Editing a nanobody against a PqqD family protein

The target was a PqqD family protein from Bacillota, possibly a single domain of it: MYKLNEEKMFYDIADGQAIVINFVTGMYYGASALGSMVLDALMQGKAPKQIVDLIKNNEGCVVDIDQRVERFIAALTEKEIFISDDQPYSQESMGDFVVVDGDYSLELNEFAEVQDLLLADPVHDVEADMGWPRLKEED

The starting nanobody, numbered sequentially along the chain, was: EVQLVESGGGLVQTGDSLRLSCAASGSVFNIKLMAWFRQAPGKQRELVARVDSNGRTRYADFAKVRFTISRDTAKQTVYLQMSSLRPEDTAVYYCAVIARGQLYWGQGTQVTVSS

Backbone model:
């Protein structure tokens, strides 16, 4: 399975969005709402196939979701965010993946400033009103 | 915004001990991580030690035996106790903090270890 490269990376949720920070380079990484859920599931040790199957429970799921998940994991590995671990995948059940607004994007985005990450893929207005934390003007 | 002020650096001899301090001020709520990094001339910045909000610590291999990170949550201050210092430990030591999804750096404090 994959695990966070804790020597170089920190993972956190800020204003409802998953953020990865590379301490060595100072770069920030973000993804879509779906990408944040996939990243969190991978951090819990879930198998990629299990994640794909859960996403497929959404009506109208894109036909290439398995390839998108594979490319997302490859990007995380290429950036050294995840490293390989010989541990078996977790067998624990997880909740459903709900895809918001039909957005199946799973691209990993890199930013020099956290502000650029938040502006490029903010928690959208509808999501914030429906229970996701909105971006704060404080800071 | 978080401001970080490092102190405790200086010139010492091989075998000496030194305690670095880093005080965080400003918008200091929700600090998730406090850490020390160092950078020697011509080298990349490297992790020395980190401590999260649950008190879990992690050390670089070179630091595991000789250095100890600790935090005082009431003062929002992180410390690095360095023992048995060697010339190879000569570097600028930086404090780093993650709060509310943002990474903040201090200005650095010079540690110089003479033979």
């Amino acid at each position: 399975m994959y695990k966070l490269n804790e020597e170089k990376m920190f993972y956190d949720i800020a204003d409802g969005q998953a953020i990865v920070i590379n301490f060595v380079t100072g770069m920030y990484y973000g993804a879509s709402a779906l990408g944040s859920m996939v990243l969190d599931a991978l951090m819990q040790g879930k198998a990629p196939k299990q994640i794909v199957d859960l996403i497929k429970n959404n009506e109208g799921c894109v036909v290439d979701i398995d390839q998108r998940v594979e490319r997302f994991i490859a990007a995380l590995t290429e950036k050294e965010i995840f490293i390989s671990d010989d541990q078996p995948y977790s067998q624990e059940s997880m909740g459903d993946f709900v895809v918001v607004d039909g957005d199946y994007s799973l691209e990993l985005n890199e930013f020099a400033e956290v502000q650029d990450l938040l502006l490029a893929d903010p928690v959208h207005d509808v999501e914030a009103d429906m229970g996701w934390p909105r971006l704060k003007e404080e800071d | 915004e978080v401001q970080l002020v490092e102190s405790g650096g200086g010139l010492v001899q091989t075998g000496d001990s030194l305690r670095l301090s880093c005080a965080a001020s400003g918008s200091v709520f929700n600090i998730k991580l406090m850490a020390w990094f160092r950078q020697a001339p011509g080298k990349q910045r490297e992790l020395v030690a980190r401590v999260d909000s649950n008190g879990r610590t992690r050390y670089a291999d070179f630091a595991k035996v000789r250095f100890t990170i600790s935090r005082d949550t009431a003062k929002q201050t992180v410390y690095l106790q360095m023992s048995s210092l060697r010339p190879e430990d000569t570097a600028v030591y930086y404090c780093a903090v993650i709060a509310r999804g943002q990474l903040y750096w201090g200005q650095g404090t010079q540690v110089t270890v003479s033979s």

All structures here were predicted, and each outcome reflects a computed assessment of the interface rather than a measurement of binding.

The first variant put alanine in place of Gly101, in the binder's CDR3, and came out ahead in the prediction. Glycine had only grazed the target's Ile19, Ile21, Tyr28 and Val114, and alanine added faint contact with Pro133 and Leu135. The binder resettled, its Leu47 meeting target Glu7 while its Gln102 left Val114. A methyl group may have suited these largely nonpolar surroundings or steadied the loop. This became the parent sequence, the baseline for further edits.

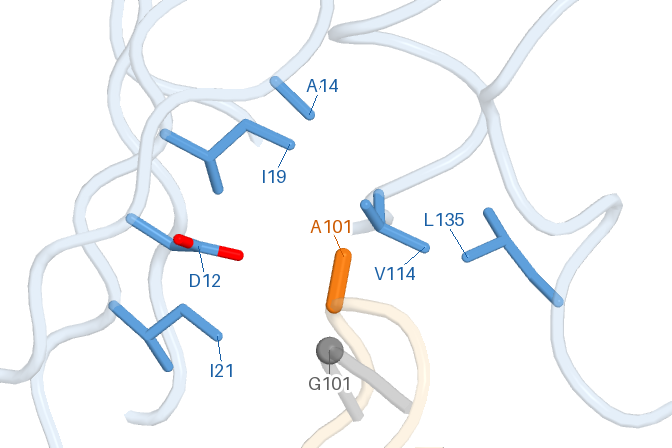
Alanine in place of Gly101 near target Ile19, Ile21 and Val114, with the old side chain gray, the new one orange and target residues blue. Here and below, any dashes link polar atoms that lie close in one sampled model; only those that persist from model to model count as bonds in the text.

Phenylalanine in place of Lys32 in CDR1, together with lysine in place of Arg50 in CDR2, was computed to be strongly unfavorable. In the parent, Lys32 lay against target Phe10 and formed a salt bridge with Asp12, while Arg50 hydrogen-bonded to the target backbone at Glu6 and Met9. The variant could not be placed reliably on the target, and either edit might have been responsible.

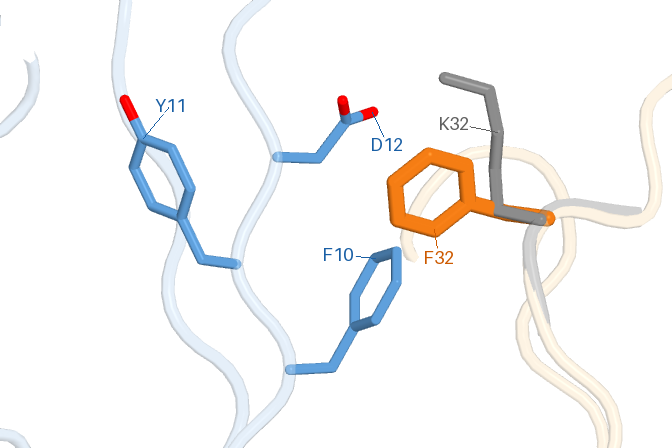
Phenylalanine in place of Lys32, overlaid on the parent's pose beside target Phe10, Tyr11 and Asp12.

With phenylalanine in place of Arg100 in CDR3, the design came out behind. Arginine had brushed the target's Pro133, Leu135, Lys136 and Glu137; phenylalanine found no lasting partner, and the binder moved. Such faint contacts did not readily explain the loss.

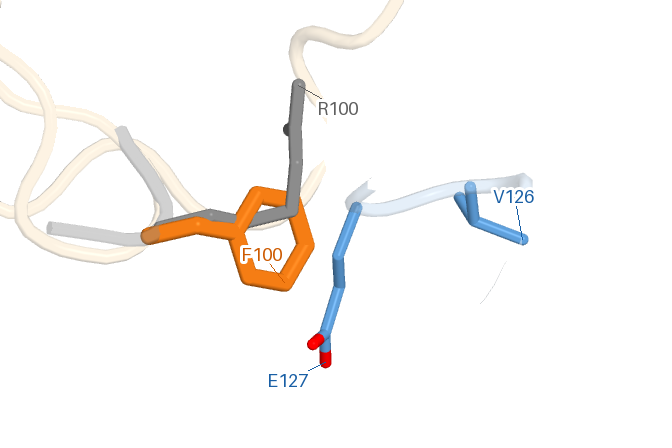
Phenylalanine in place of Arg100 near target Val126 and Glu127, with the parent overlaid on the new pose.

Glycine in place of Arg100 and leucine in place of Ala101 left the prediction essentially level. Glycine gave up arginine's light contacts, while leucine nestled against target Ile19, Val114 and Leu118 and made a backbone hydrogen bond to Tyr28. The binder's Trp105 also reached target Phe23. The edits may have offset each other, and neither was kept.

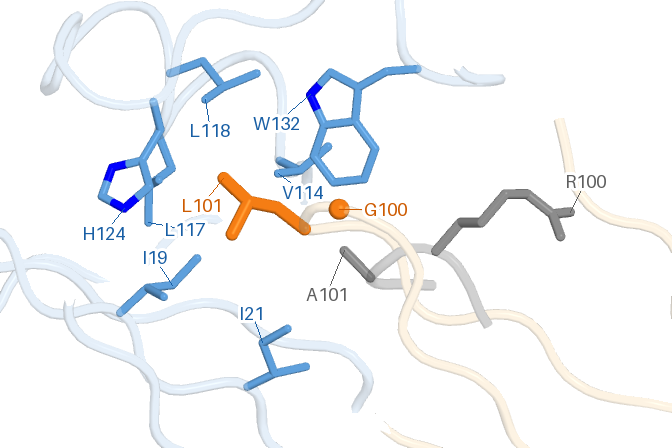
Glycine in place of Arg100 and leucine in place of Ala101, with target Ile19, Val114 and Leu118.

Next came glutamine in place of Lys32 and histidine in place of Tyr104, a pair computed to be unfavorable. Glutamine stayed against target Phe10 but offered Asp12 only a neutral hydrogen bond. The binder's Arg56 also lost its salt bridge to Glu6, and its Leu47 left Glu7. CDR3 position 104 had no persistent contact either way, so weaker charge pairing was a plausible cause.

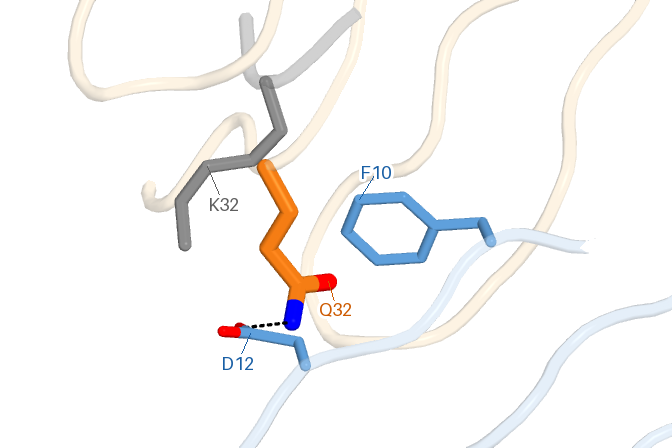
Glutamine in place of Lys32 beside target Phe10 and Asp12.

A variant with aspartate in place of Asn30 in CDR1 and valine in place of Arg58 in CDR2 was computed to be favorable. Neither residue at position 30 engaged the target. Valine still rested against target Glu6 but gave up arginine's salt bridge, and the binder adjusted its position. That bridge was apparently dispensable, perhaps because the binder's Arg56 already paired with Glu6, though the contacts did not explain the gain. Both edits entered the parent sequence.

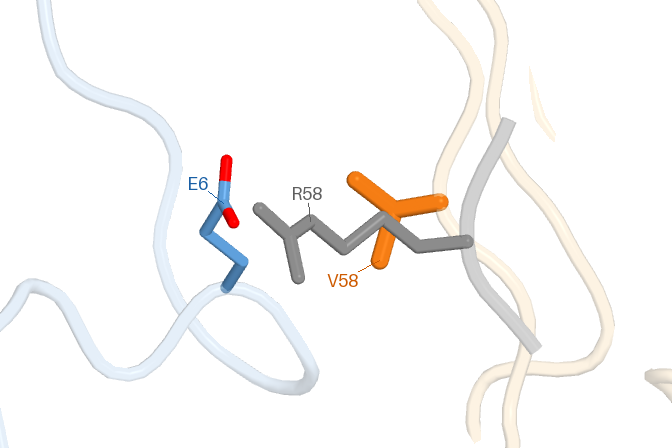
Valine in place of Arg58 beside target Glu6.

Serine in place of Leu33 in CDR1, combined with proline in place of Ala101, fell behind in the prediction. Leucine had touched both Phe10 and Phe23 of the target; serine kept Phe10 and hydrogen-bonded to Asp12 but lost Phe23. Proline, which lacks an amide hydrogen, did not keep the backbone hydrogen bond that Ala101 now made to target Tyr28. As the binder shifted, its Lys32 traded Phe10 and the Asp12 salt bridge for contact with Ala14. New contacts from binder Ala35 and Phe37 to Phe10 apparently did not compensate.

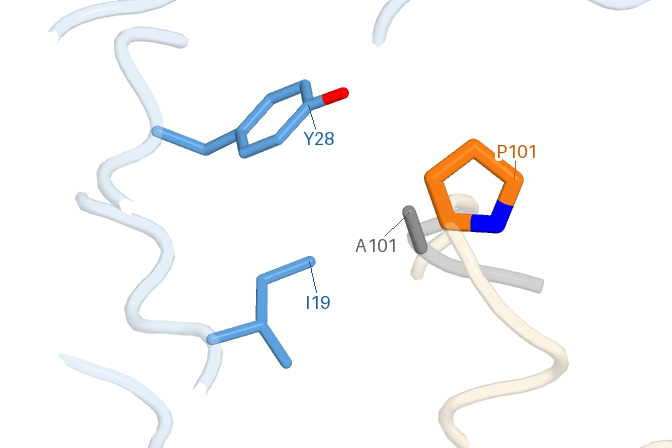
Proline in place of Ala101 near target Ile19 and Tyr28, with the parent overlaid on the new pose.

Tyrosine in place of Lys32 with lysine in place of Arg50 came out far behind. No dependable pose emerged to compare with the parent's contacts at target Asp12, Glu6 and Met9. Lysine keeps arginine's charge but lacks the broad guanidinium group that can donate hydrogen bonds in several directions. That could have mattered, although position 32 again lost its charge at the same time.

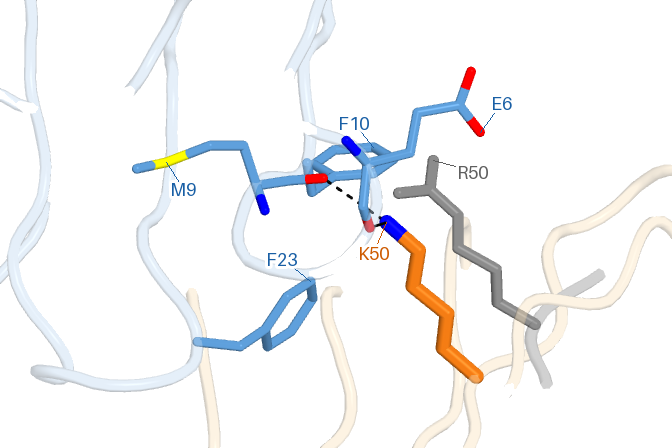
Lysine in place of Arg50 with target Glu6, Met9, Phe10 and Phe23.

On its own, lysine in place of Arg56 in CDR2 was computed to be unfavorable. The salt bridge to target Glu6 survived, but the binder adopted a different pose. Positive charge alone seemed insufficient, and arginine's reach or shape may have helped set the orientation.

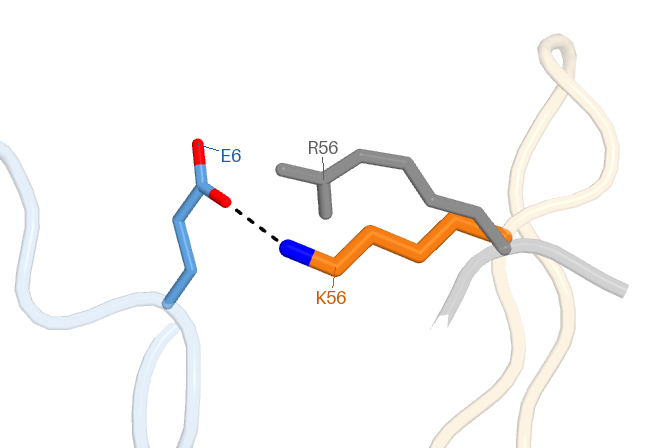
Lysine in place of Arg56 beside target Glu6.

The prediction was about unchanged by lysine in place of Tyr59 in CDR2 and tyrosine in place of Arg100. Position 59 only skimmed target Glu7 before and after, and position 100 by now had no regular partner with either residue. The binder moved and its Ala101 lost the hydrogen bond to target Tyr28, at no evident net cost. The parent stayed as it was.

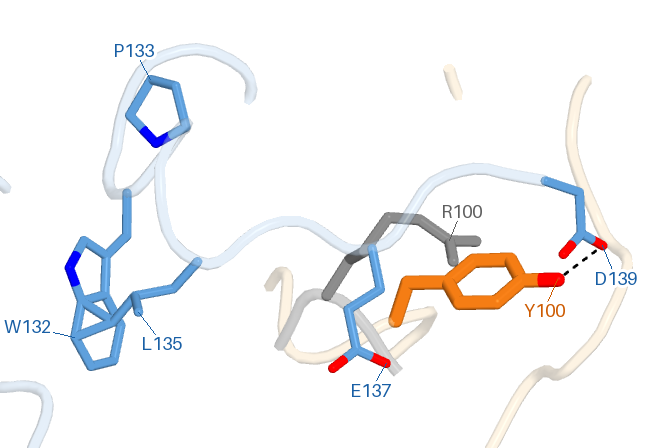
Tyrosine in place of Arg100 near target Trp132, Pro133, Leu135 and Glu137.

Serine in place of Asp30 came out roughly even with the parent and was not retained. Neither side chain held on to the target, although the binder shifted and its Lys32 slipped off Phe10. Position 30 appeared tolerant of small polar residues.

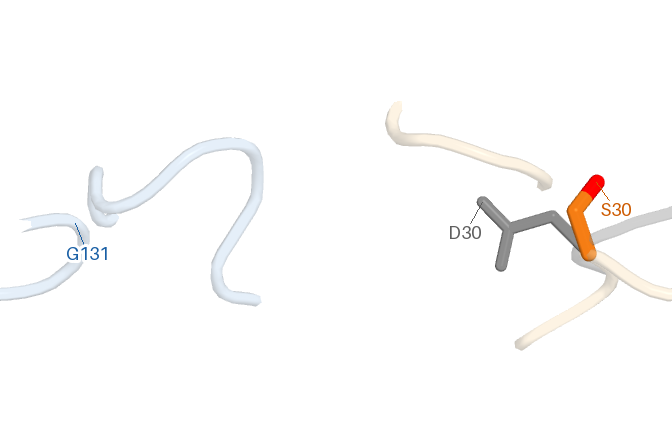
Serine in place of Asp30 near target Gly131.

Tyrosine in place of Arg50 and tyrosine in place of Arg100 were together computed to be highly unfavorable. Tyr50 leaned on target Phe23 instead of hydrogen-bonding to the backbone of Glu6 and Met9, and the binder's Leu103 lost Phe23 as the pose changed. Tyr100 remained unengaged and had appeared in a neutral variant, which pointed toward position 50.

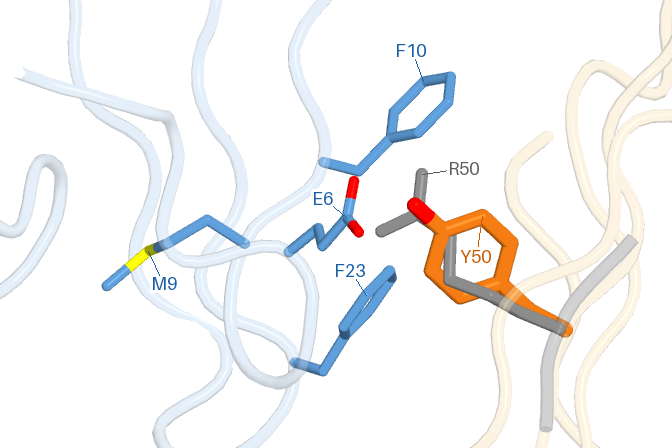
Tyrosine in place of Arg50 with target Glu6, Met9, Phe10 and Phe23.

Tyrosine in place of Ala101, paired with serine in place of Tyr104, came out ahead. Where alanine had offered a backbone hydrogen bond to target Tyr28, tyrosine spread across the strand residues Phe10, Asp12, Ala14 and Ile19 and hydrogen-bonded to Asp12, with some movement of the binder. A ring with a polar tip plausibly suited this mixed nonpolar and acidic surface. Position 104 stayed clear of the target, but its contribution was not separated. Both edits were carried into the parent sequence.

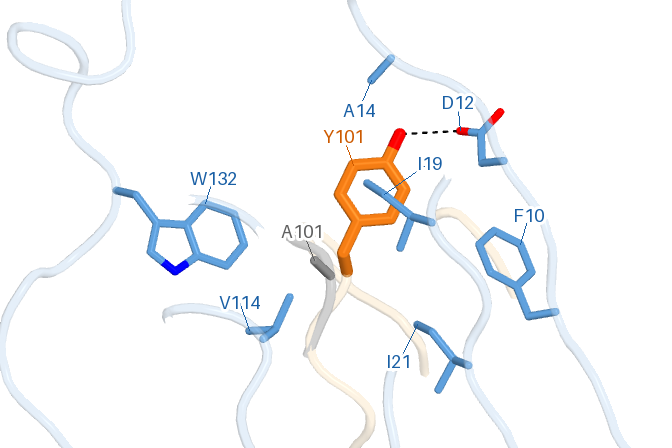
Tyrosine in place of Ala101 with target Phe10, Asp12, Ala14 and Ile19.

The variant carrying glycine in place of Arg100 and glycine in place of Tyr101 was computed to be unfavorable. Position 100 had no stable contact to lose, whereas position 101 surrendered its ring contacts and its bond to target Asp12, merely skirting Ile19, Ile21, Tyr28 and Val114. Adjacent glycines may also have loosened the loop.

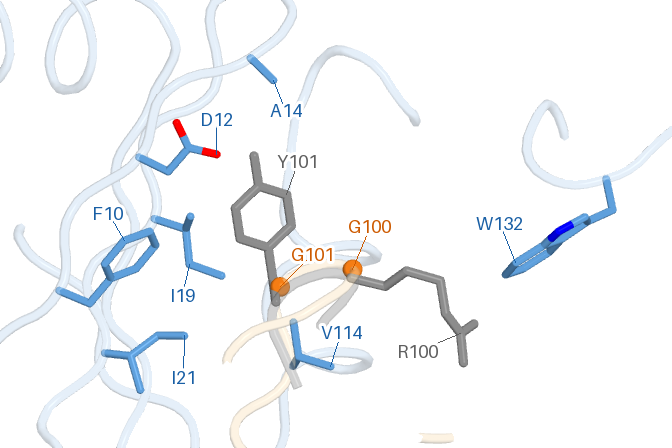
Glycine in place of both Arg100 and Tyr101, with target Phe10, Asp12, Ala14 and Ile19.

Tyrosine in place of Leu33 put the design far behind in the prediction. It kept target Phe10 but lost Phe23, even as the binder's Arg50 gained a salt bridge to Glu6. Serine here had also lost Phe23, suggesting that leucine's size and shape let it touch both rings.

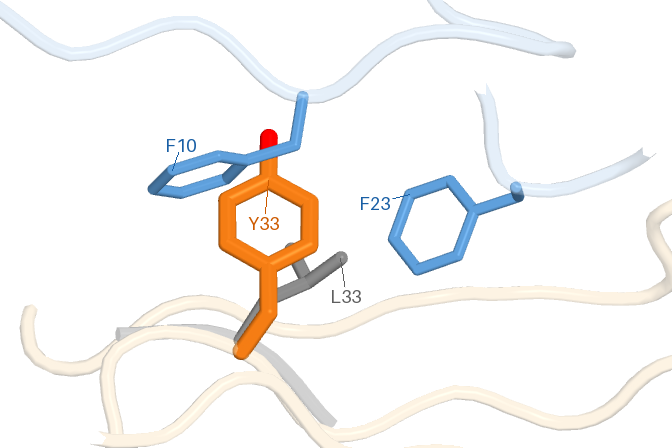
Tyrosine in place of Leu33 with target Phe10 and Phe23.

With phenylalanine in place of Tyr101, the computed outcome was unfavorable. The ring still covered target Asp12, Ala14 and Ile19, and the backbone bonded to Tyr28, but the Asp12 hydrogen bond and Phe10 contact disappeared. Since only a hydroxyl had been removed, that group probably helped anchor the ring.

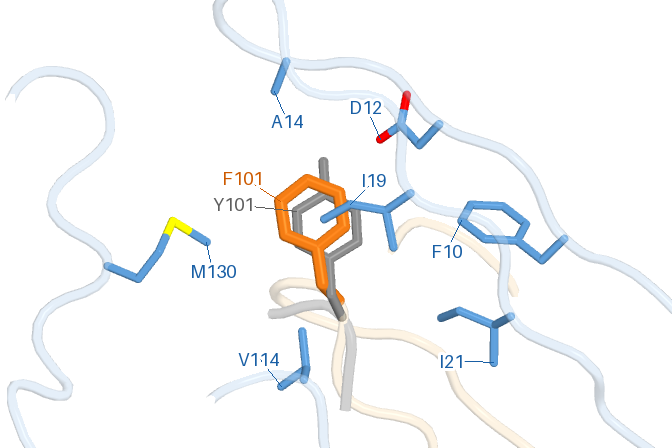
Phenylalanine in place of Tyr101 with target Phe10, Asp12, Ala14 and Ile19.

Tyrosine in place of Arg50, this time alone, came out far behind. It again exchanged the hydrogen bonds to the target's Glu6 and Met9 backbone for contact with Phe23. This edit was thus enough for a large predicted loss, probably because tyrosine could not reproduce arginine's hold on the backbone.

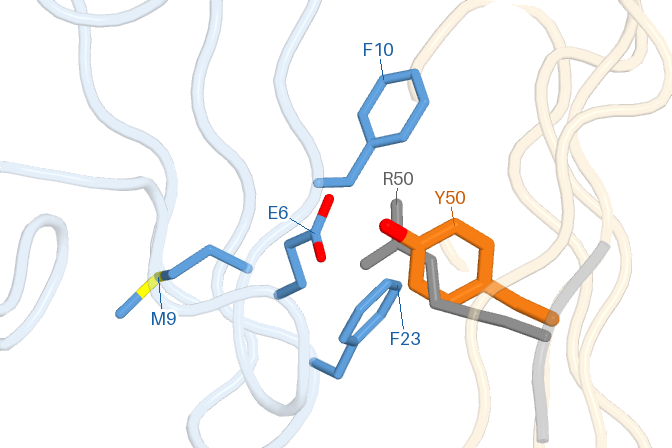
Tyrosine in place of Arg50 beside target Glu6, Met9, Phe10 and Phe23.

Leucine in place of Ile98 in CDR3, with serine in place of Tyr101, was computed to be very unfavorable. Isoleucine had contacted target Phe10, Ile21 and Phe23; leucine kept Ile21 and touched Asp12 but left both rings. Serine only lightly met the surface tyrosine had covered, and the binder's Leu103 lost Ile21 and its backbone bond to Tyr28. The nonpolar center seemed to have loosened, though neither edit could be blamed alone.

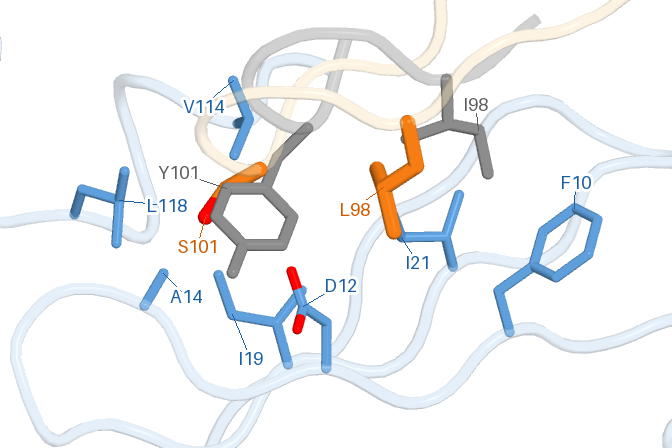
Leucine in place of Ile98 and serine in place of Tyr101, with target Phe10, Asp12, Ile19 and Ile21.

The best design had aspartate in place of Asn30, valine in place of Arg58, tyrosine in place of Gly101 and serine in place of Tyr104. It came out far ahead of the start, with a confidently predicted interface: EVQLVESGGGLVQTGDSLRLSCAASGSVFDIKLMAWFRQAPGKQRELVARVDSNGRTVYADFAKVRFTISRDTAKQTVYLQMSSLRPEDTAVYYCAVIARYQLSWGQGTQVTVSS

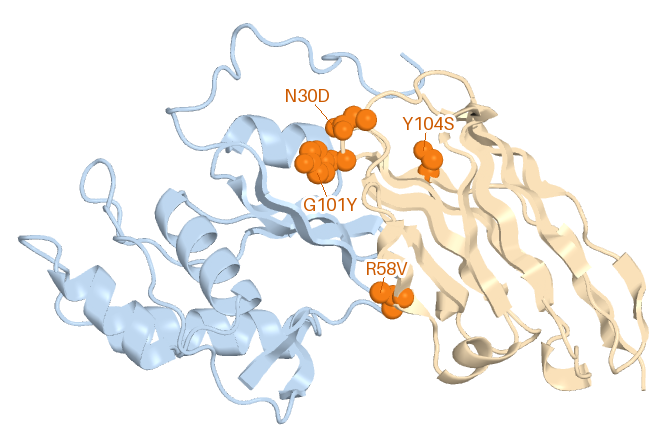
The whole final complex, with the target pale blue, the binder pale orange and side chains that differ from the start as orange spheres.

Overall, the predictions favored nonpolar cover for the target's Phe10, Ile21 and Phe23, supplied by the binder's Leu33, Ile98 and Leu103, with framework Phe37 and Trp105 also against Phe23. Leu103 added a backbone hydrogen bond to target Tyr28. Binder position 101 did best with tyrosine, whose ring covered the target's strands while its hydroxyl could reach Asp12.

Around that center, the predictions favored lysine at binder position 32 for target Asp12, arginine at 50 for the Glu6 and Met9 backbone, and arginine at 56 for the Glu6 side chain. Valine sufficed at 58, and binder positions 30, 59 and 104 appeared more tolerant. The changes to avoid were replacing Arg50 or Arg56, even with lysine, neutralizing Lys32, resizing Leu33, putting phenylalanine at 100, and stripping Tyr101 of its ring or hydroxyl, although several of these were seen only alongside another edit.